The target was a SnoaL-like protein from Actinomycetospora.

Target sequence: MRTPTETMTAYFEGWQRHDAESLRDVLADDVVFDGPMGHVEGVDDNVKSLHGLLSIVTDVTIRQVFADGPDVCTIYDLHTTETDAPMLTVNWAHVVEGRARTIRAIFDPRPLVG

Starting nanobody, numbered sequentially along the chain: QVQLQESGGGLVQPGGSLRLSCAASGFTFRNHGLSWVRQAPGEGREWVSGIFGEIDIKDYADSVKGRFTIARDNVKNTLYLLMDSLKSDDTAVYYCAKYGPFIFSRGLGNIQSWGQGTQVTVSS

The two are predicted to dock like this:
Amino acid sequence: MRTPTETMTAYFEGWQRHDAESLRDVLADDVVFDGPMGHVEGVDDNVKSLHGLLSIVTDVTIRQVFADGPDVCTIYDLHTTETDAPMLTVNWAHVVEGRARTIRAIFDPRPLVG
Amino acid sequence: QVQLQESGGGLVQPGGSLRLSCAASGFTFRNHGLSWVRQAPGEGREWVSGIFGEIDIKDYADSVKGRFTIARDNVKNTLYLLMDSLKSDDTAVYYCAKYGPFIFSRGLGNIQSWGQGTQVTVSS
Repeated sequence: MRTPTETMTAYFEGWQRHDAESLRDVLADDVVFDGPMGHVEGVDDNVKSLHGLLSIVTDVTIRQVFADGPDVCTIYDLHTTETDAPMLTVNWAHVVEGRARTIRAIFDPRPLVG
Repeated sequence: QVQLQESGGGLVQPGGSLRLSCAASGFTFRNHGLSWVRQAPGEGREWVSGIFGEIDIKDYADSVKGRFTIARDNVKNTLYLLMDSLKSDDTAVYYCAKYGPFIFSRGLGNIQSWGQGTQVTVSS
């Protein structure tokens, strides 16, 4: 059984590989994502959304990881083709049985929305 | 300053075809999911079709699958709905709708902006 930290390490390794389909194995079937740009329920829709986002990502640089039991908070720089500066982002995940069950993203969306 | 303006509606006979257009501005068009939503007289809004991501992942409601085609032109910032084999049940106001960037979503829950709609009437 993957620990919460191991689960989220695998998650961000999938981002770094641009491999949205591999994320099915680290997301719960009923995963819920919340962020500044929307709310997405279920693994299929989350993987489809990740295909779109990963198509513009050029680099992910992890700054810090904090974990407390099932909760993992990852602070990272997100580099995209659509933004001049990296976007400081926080991913707060709640992990159940080696899979992320909830993910909340916290960042300033203004560079991407317009 | 998001703007969505539909056109191309009209009166058509059953079995006929129409192409709807939605001119869009005020956002990075290629990064946002877009959909067509319709509302028949006296009914709620029904999600019809969506197009998502830069690779144009397309999805359709069961009621229109095989008859309707969604497409977009990222140079002209225009969304299209090609409607073939039209039925009287397709009579509705058709709305263009915009999602947040990089959100894949079936249905109405994540829609951020709406156009004013264009009327499609299928009548013998």

All structures and effects on binding described here were predicted by computation, and none was measured in a laboratory.

## Mutant 1

His32Tyr/Asn110Asp altered the binder's CDR1 and CDR3 loops. Neither original residue had assignable contacts, because the starting design could not be placed reliably on the target. The mutant came out behind in the prediction and was dropped. Its placement was also uncertain, leaving the result unexplained.

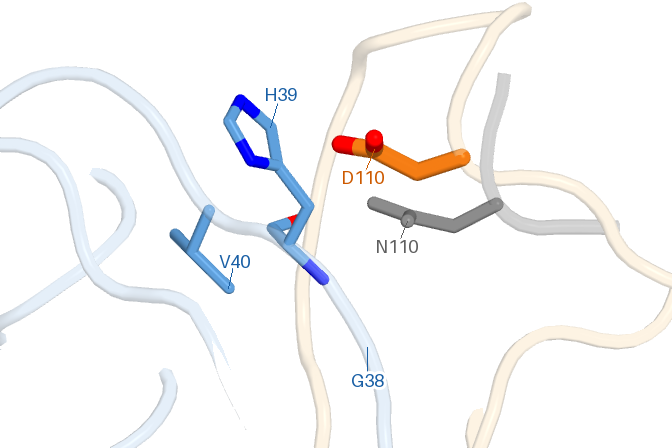
Asn110Asp is shown with the old side chain in gray, the new one in orange, and target Gly38, His39 and Val40 in blue. Only one of the repeated predictions is pictured each time, with dashes for its possible hydrogen bonds; the discussion ignores those that don't recur across predictions.

## Mutant 2

Asn31Tyr/Ile103Asn put an aromatic ring into CDR1 of the starting design and a polar amide into CDR3, again at positions with unknown partners. The pair was inferior by the score and was not kept. No dependable binding geometry emerged, and the two mutations could not be judged separately.

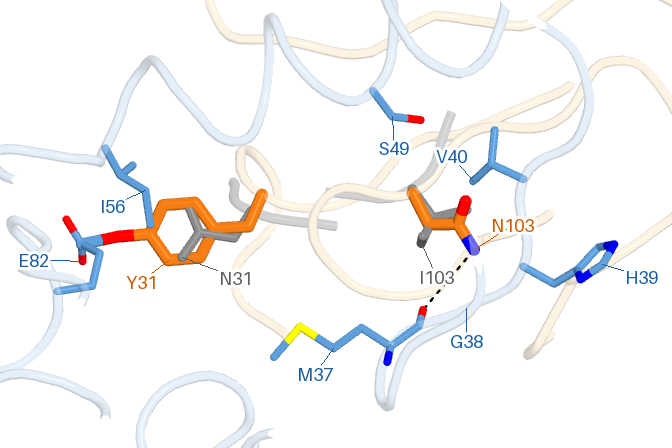
Asn31Tyr and Ile103Asn are shown with target Met37 to Val40, Ser49, Ile56 and Glu82.

## Mutant 3

Asn31Phe alone replaced the same CDR1 asparagine, whose contacts remained undefined. It brought a predicted gain and became the running best. The binder now took a definite position, with Phe31 against target Glu82. The ring probably offered a broader surface than the short amide could, since even a glutamate has methylene groups available for nonpolar contact.

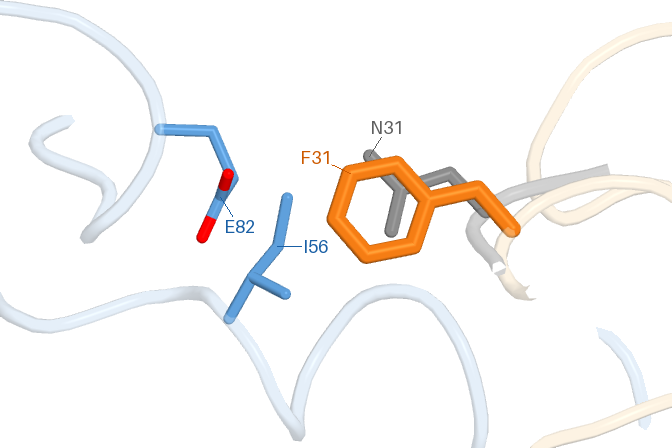
Asn31Phe is shown with target Ile56 and Glu82.

## Mutant 4

Phe52Leu/Tyr99Leu exchanged aromatic residues in CDR2 and CDR3 for leucines. Neither ring had touched the target consistently. The mutant came out far ahead in the prediction, and both mutations were carried forward.

Leu52 lay against target Ser49, while Leu99 found no lasting partner. Elsewhere, binder Ile57 met target His51 and the backbone of binder Arg106 hydrogen-bonded to target Asp45, although binder Phe104 lost its packing against Ser49. Less bulk may have let the loops settle more closely, but neither leucine could be credited alone.

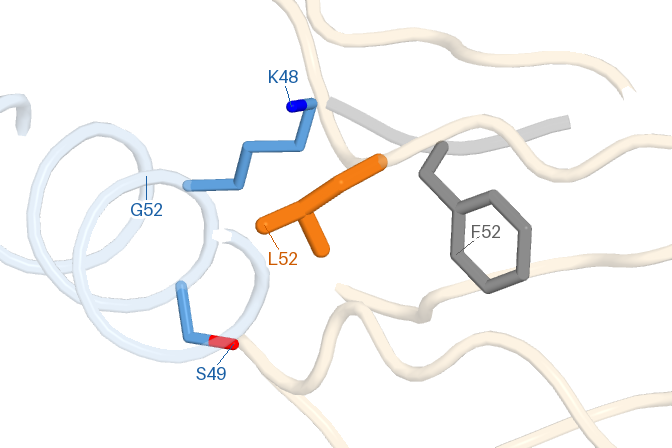
Phe52Leu is shown with target Lys48, Ser49 and Gly52.

## Mutant 5

Phe102Gly removed a CDR3 ring that had nestled among target Met37, Gly52, Leu53 and Ile56. The predicted loss was large, so Phe102 stayed. Glycine only grazed target Ser49 and Leu53, and new contacts from binder Phe31 to target Ile56 and binder Leu52 to target Gly52 did not compensate. The likely cost was a hydrophobic patch left uncovered, perhaps compounded by a more flexible loop.

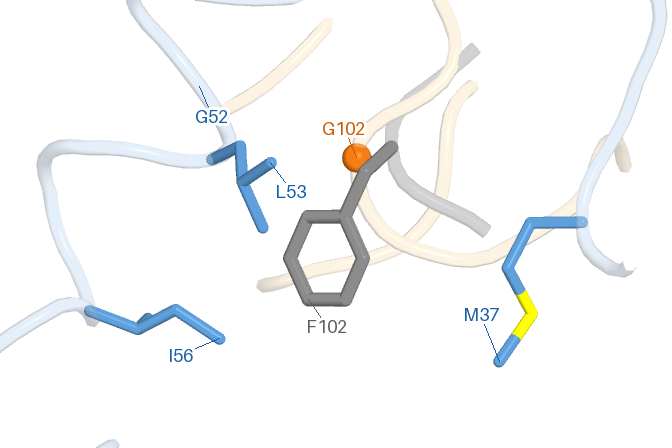
Phe102Gly is shown with target Met37, Gly52, Leu53 and Ile56.

## Mutant 6

Gly107Asn added a side chain at a CDR3 position that had made no persistent contact. Superior by the score, this mutant became the running best. Asn107 rested against target Glu41 and hydrogen-bonded to it, and binder Asn110 gained a hydrogen bond to the same residue. Amides are good donors to a carboxylate, and this small network plausibly accounted for the gain.

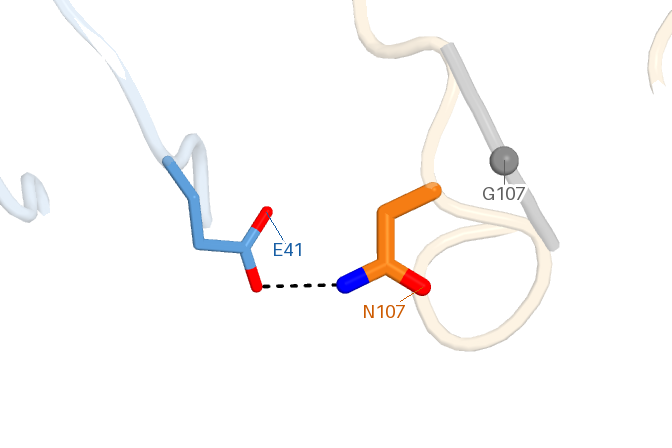
Gly107Asn is shown with target Glu41.

## Mutant 7

Arg30Ser/Phe104Asn shortened two interface residues. Arg30 in CDR1 had formed a salt bridge with target Glu82, while Phe104 in CDR3 had lain across target Asp45 and Lys48, its backbone hydrogen-bonded to Ser49. The mutant fell far behind in the prediction and was discarded. The binder could no longer be positioned with confidence. Losing the charge, the ring or both may have removed an anchor that set its orientation.

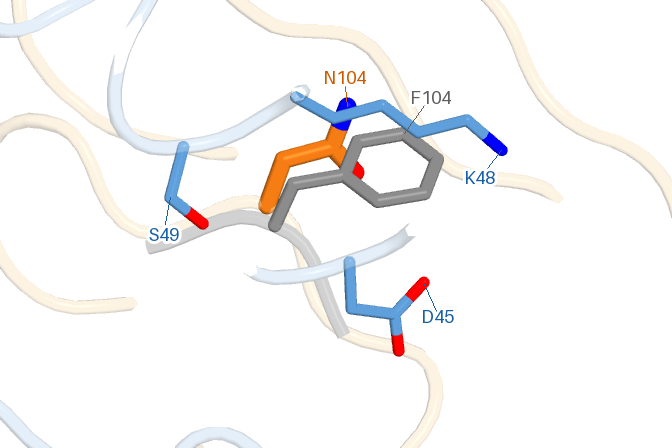
Phe104Asn is shown with target Asp45, Lys48 and Ser49.

## Mutant 8

Phe104Tyr added a hydroxyl to the ring that covered target Asp45 and Lys48. The prediction was essentially level, and Phe104 was retained. Tyrosine preserved that packing and the backbone hydrogen bond to target Ser49, though binder Asp59 ceased to pack against Lys48. The shared ring appeared to do the work, with no net benefit from the hydroxyl.

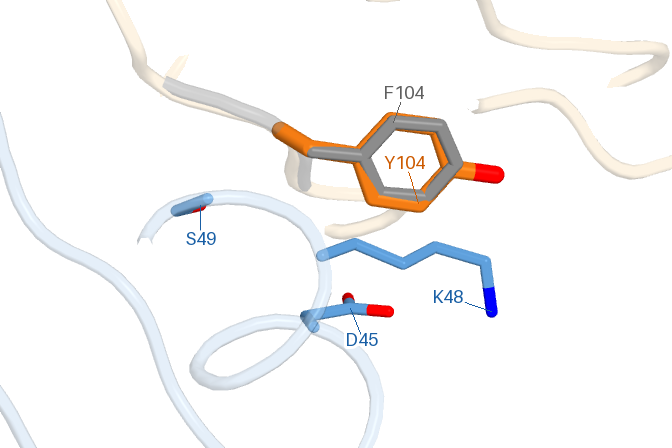
Phe104Tyr is shown with target Asp45, Lys48 and Ser49.

## Mutant 9

Phe31Arg/Ile55Gly/Lys58Thr combined one CDR1 mutation with two in CDR2. Phe31 had leaned on target Glu82, Ile55 had lacked a regular partner, and Lys58 had only brushed target Lys48. A predicted gain followed, and all three mutations entered the running best.

Arg31 kept the packing against Glu82, added a salt bridge to it, and reached target Leu112, touching it and hydrogen-bonding to its backbone. Gly55 and Thr58 were no more engaged than their predecessors. Arginine's length and charge offered the most visible explanation, though the CDR2 mutations may also have contributed.

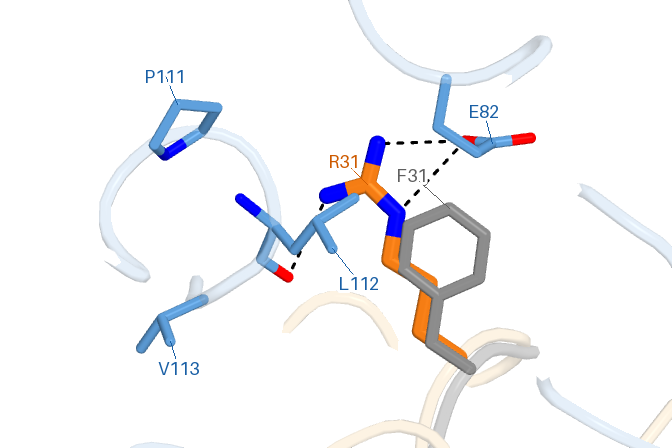
Phe31Arg is shown with target Glu82, Pro111, Leu112 and Val113.

## Mutant 10

Arg31Asn/Leu99Tyr/Asn110Ser restored two starting residues and shortened a CDR3 side chain. Arg31 had linked target Glu82 and Leu112, and Leu99 had made no stable contact. Asn110 had packed against target His39 while hydrogen-bonding to its backbone and to Glu41. By the score the combination was inferior, and it was set aside.

Asn31 scarcely reached either of arginine's partners, and Tyr99 gained none. Ser110 kept only the bond to the His39 backbone. Binder Asn107 lost its packing against Glu41, and binder Phe102 traded target Leu112 for Gly52. Thinner polar contacts around both target glutamates were a plausible cause.

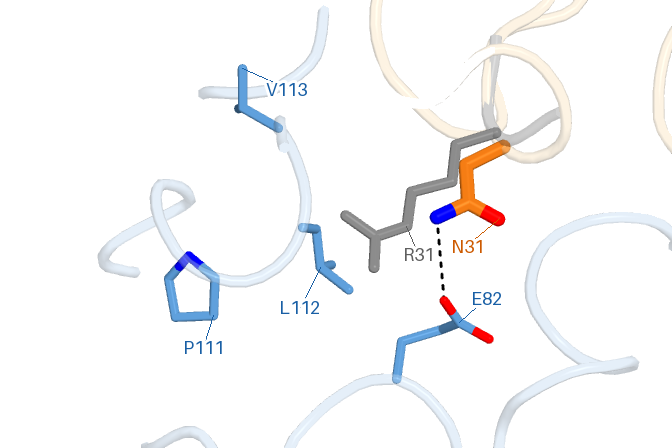
Arg31Asn is shown with target Glu82, Pro111, Leu112 and Val113.

## Mutant 11

Gly100Glu introduced an acid where a CDR3 glycine had lightly touched target Met37. The result was a predicted loss, and glycine remained. Glu100 packed against Met37, but binder Phe102 and Ile103 both lost that contact, and binder Arg31 lost its packing with target Leu112. The charged side chain seemed to displace better-suited hydrophobic partners from the methionine.

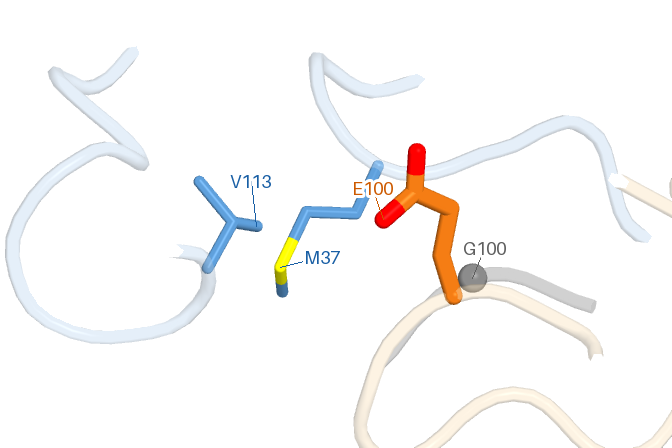
Gly100Glu is shown with target Met37 and Val113.

## Mutant 12

Pro101Ala/Ile103Met/Phe104Tyr reworked the hydrophobic stretch of CDR3. Pro101 had touched target Met37 and Val113, Ile103 had covered target Met37, Gly38 and Val40, and Phe104 had rested on target Asp45 and Lys48. The mutant was far inferior by the score and went no further.

Ala101 kept Met37 but lost Val113, Met103 added target Phe33 to the existing contacts, and Tyr104 matched phenylalanine. Because Phe104Tyr alone had been neutral earlier, suspicion fell on the other two mutations. Proline and branched isoleucine may have held a loop shape that their more flexible replacements could not.

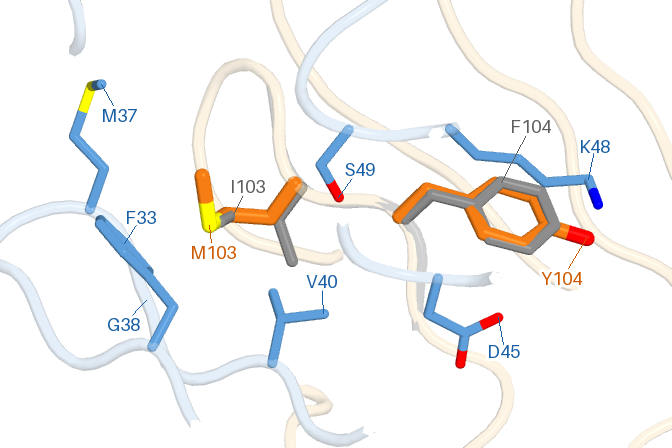
Ile103Met and Phe104Tyr are shown with target Phe33, Met37, Gly38, Val40, Asp45, Lys48 and Ser49.

## Mutant 13

Asp56Ser/Asn110Arg/Gln112Glu redistributed charge across CDR2 and CDR3. Asp56 had made no sustained contact, Asn110 had hydrogen-bonded to target His39 and Glu41, and Gln112 had skimmed target Met37. The prediction put this mutant behind, leaving the running best unchanged.

Arg110 formed a salt bridge with Glu41 and still touched His39, but the bond to the His39 backbone disappeared, as did binder Asn107's packing against Glu41. Ser56 and Glu112 added no contacts. The salt bridge may have been a poor exchange for the compact amide network, although the other charge changes could also have mattered.

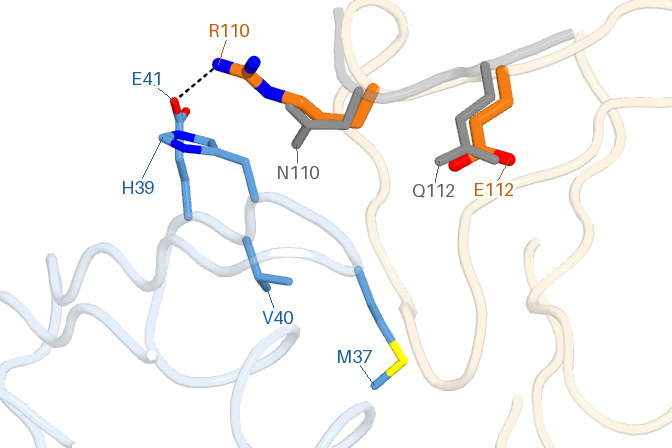
Asn110Arg and Gln112Glu are shown with target Met37, His39, Val40 and Glu41.

## Mutant 14

Arg31His/His32Leu/Asn107Tyr replaced the arginine spanning target Glu82 and Leu112, a neighbouring histidine without a steady partner, and an asparagine bonded to target Glu41. A large predicted loss ruled the combination out.

His31 packed against Glu82 and hydrogen-bonded to it, but lacked the salt bridge and the reach to Leu112. Leu32 remained unengaged. Tyr107 touched Glu41, yet neither it nor binder Asn110 hydrogen-bonded there, and binder Phe102 shifted from target Leu112 to Gly52. Disturbing both acidic sites at once probably explained the size of the loss.

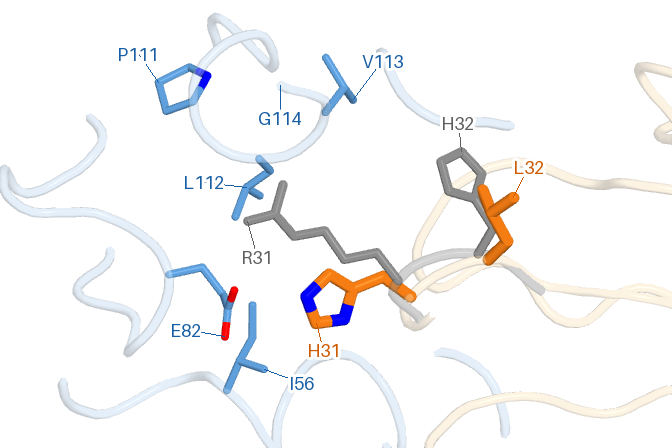
Arg31His and His32Leu are shown with target Ile56, Glu82 and Pro111 to Gly114.

## Mutant 15

Arg31Asn, this time alone, removed the arginine that engaged target Glu82 and Leu112. It came out behind in the prediction, and Arg31 was kept. Asn31 made only glancing contact with those residues, while binder Phe102 picked up target Gly52. This isolated arginine's advantage over asparagine, which was presumably too short to span the site and had no charge to pair with the glutamate.

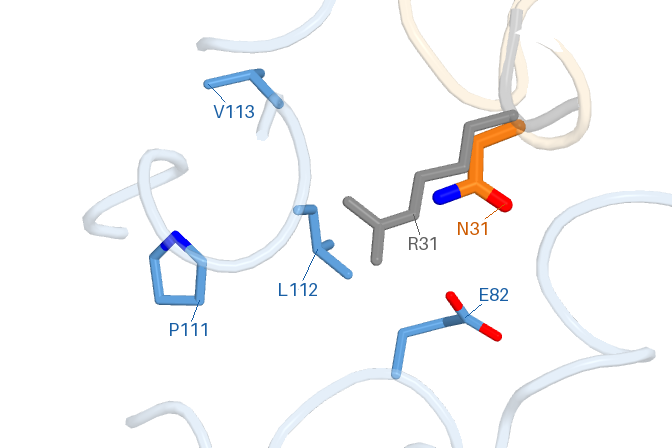
Arg31Asn is shown with target Glu82, Pro111, Leu112 and Val113.

## Mutant 16

Leu52Tyr/Phe104Val/Arg106Lys changed three residues facing a target helix. Leu52 had touched target Ser49 and Gly52, and Phe104 had covered target Asp45 and Lys48. Arg106 had held Asp45 through packing, a salt bridge and a backbone hydrogen bond, despite the like charge of Lys48 nearby. The mutant finished far behind in the prediction and was rejected.

Val104 kept the old contacts and also packed against Ser49, but Tyr52 and Lys106 lost steady contact with the target. Binder Asp59 lost its packing and salt bridge with Lys48, and binder Phe102 left target Met37. An oversized ring at position 52 would fit the earlier gain with Phe52Leu/Tyr99Leu, but the loss of arginine's grip was just as plausible, and valine could not be cleared.

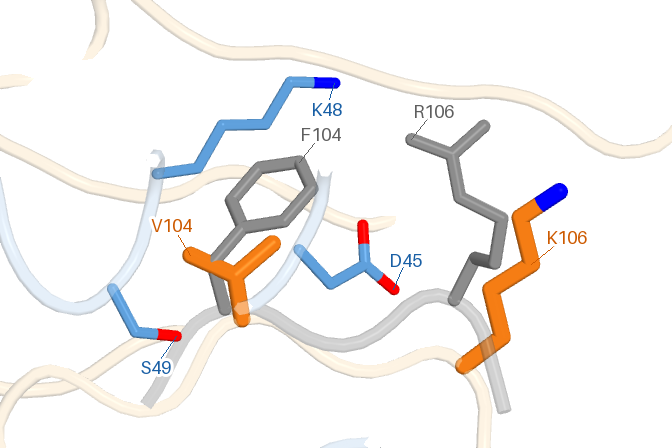
Phe104Val and Arg106Lys are shown with target Asp45, Lys48 and Ser49.

## The resulting design

Mutant 9 was the overall best and came out far ahead of the start in the prediction, with a confidently modelled interface. It carried Asn31Arg/Phe52Leu/Ile55Gly/Lys58Thr/Tyr99Leu/Gly107Asn.

Final sequence: QVQLQESGGGLVQPGGSLRLSCAASGFTFRRHGLSWVRQAPGEGREWVSGILGEGDITDYADSVKGRFTIARDNVKNTLYLLMDSLKSDDTAVYYCAKLGPFIFSRNLGNIQSWGQGTQVTVSS

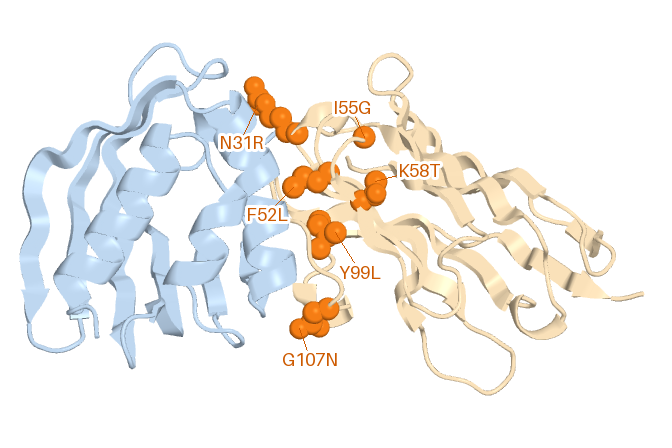
The final complex is shown with the target in pale blue, the binder in pale orange, and side chains that differ from the start as orange spheres.

The predictions favored a hydrophobic CDR3 centre, with Pro101, Phe102 and Ile103 gathered around target Met37 and the Phe102 ring extending to target Leu53, Ile56 and Leu112. Against the target helix, phenylalanine and tyrosine served about equally at binder position 104. They were flanked by binder Leu52 and Ile57, and by salt bridges from binder Asp59 to target Lys48 and binder Arg106 to target Asp45.

The two target glutamates appeared to prefer different partners. At Glu82 the predictions favored the long, positive side chains of binder Arg30 and Arg31, with nearby Thr28 bonding to the backbone of target Gly114. At Glu41 they favored the compact amides of binder Asn107 and Asn110.

Single mutations argued against glycine at binder position 102, glutamate at 100 and asparagine at 31. With less certainty, combined mutations argued against an aromatic ring at 52, a small polar residue at 104, lysine at 106, more flexible residues at 101 and 103, and replacement of either asparagine facing target Glu41.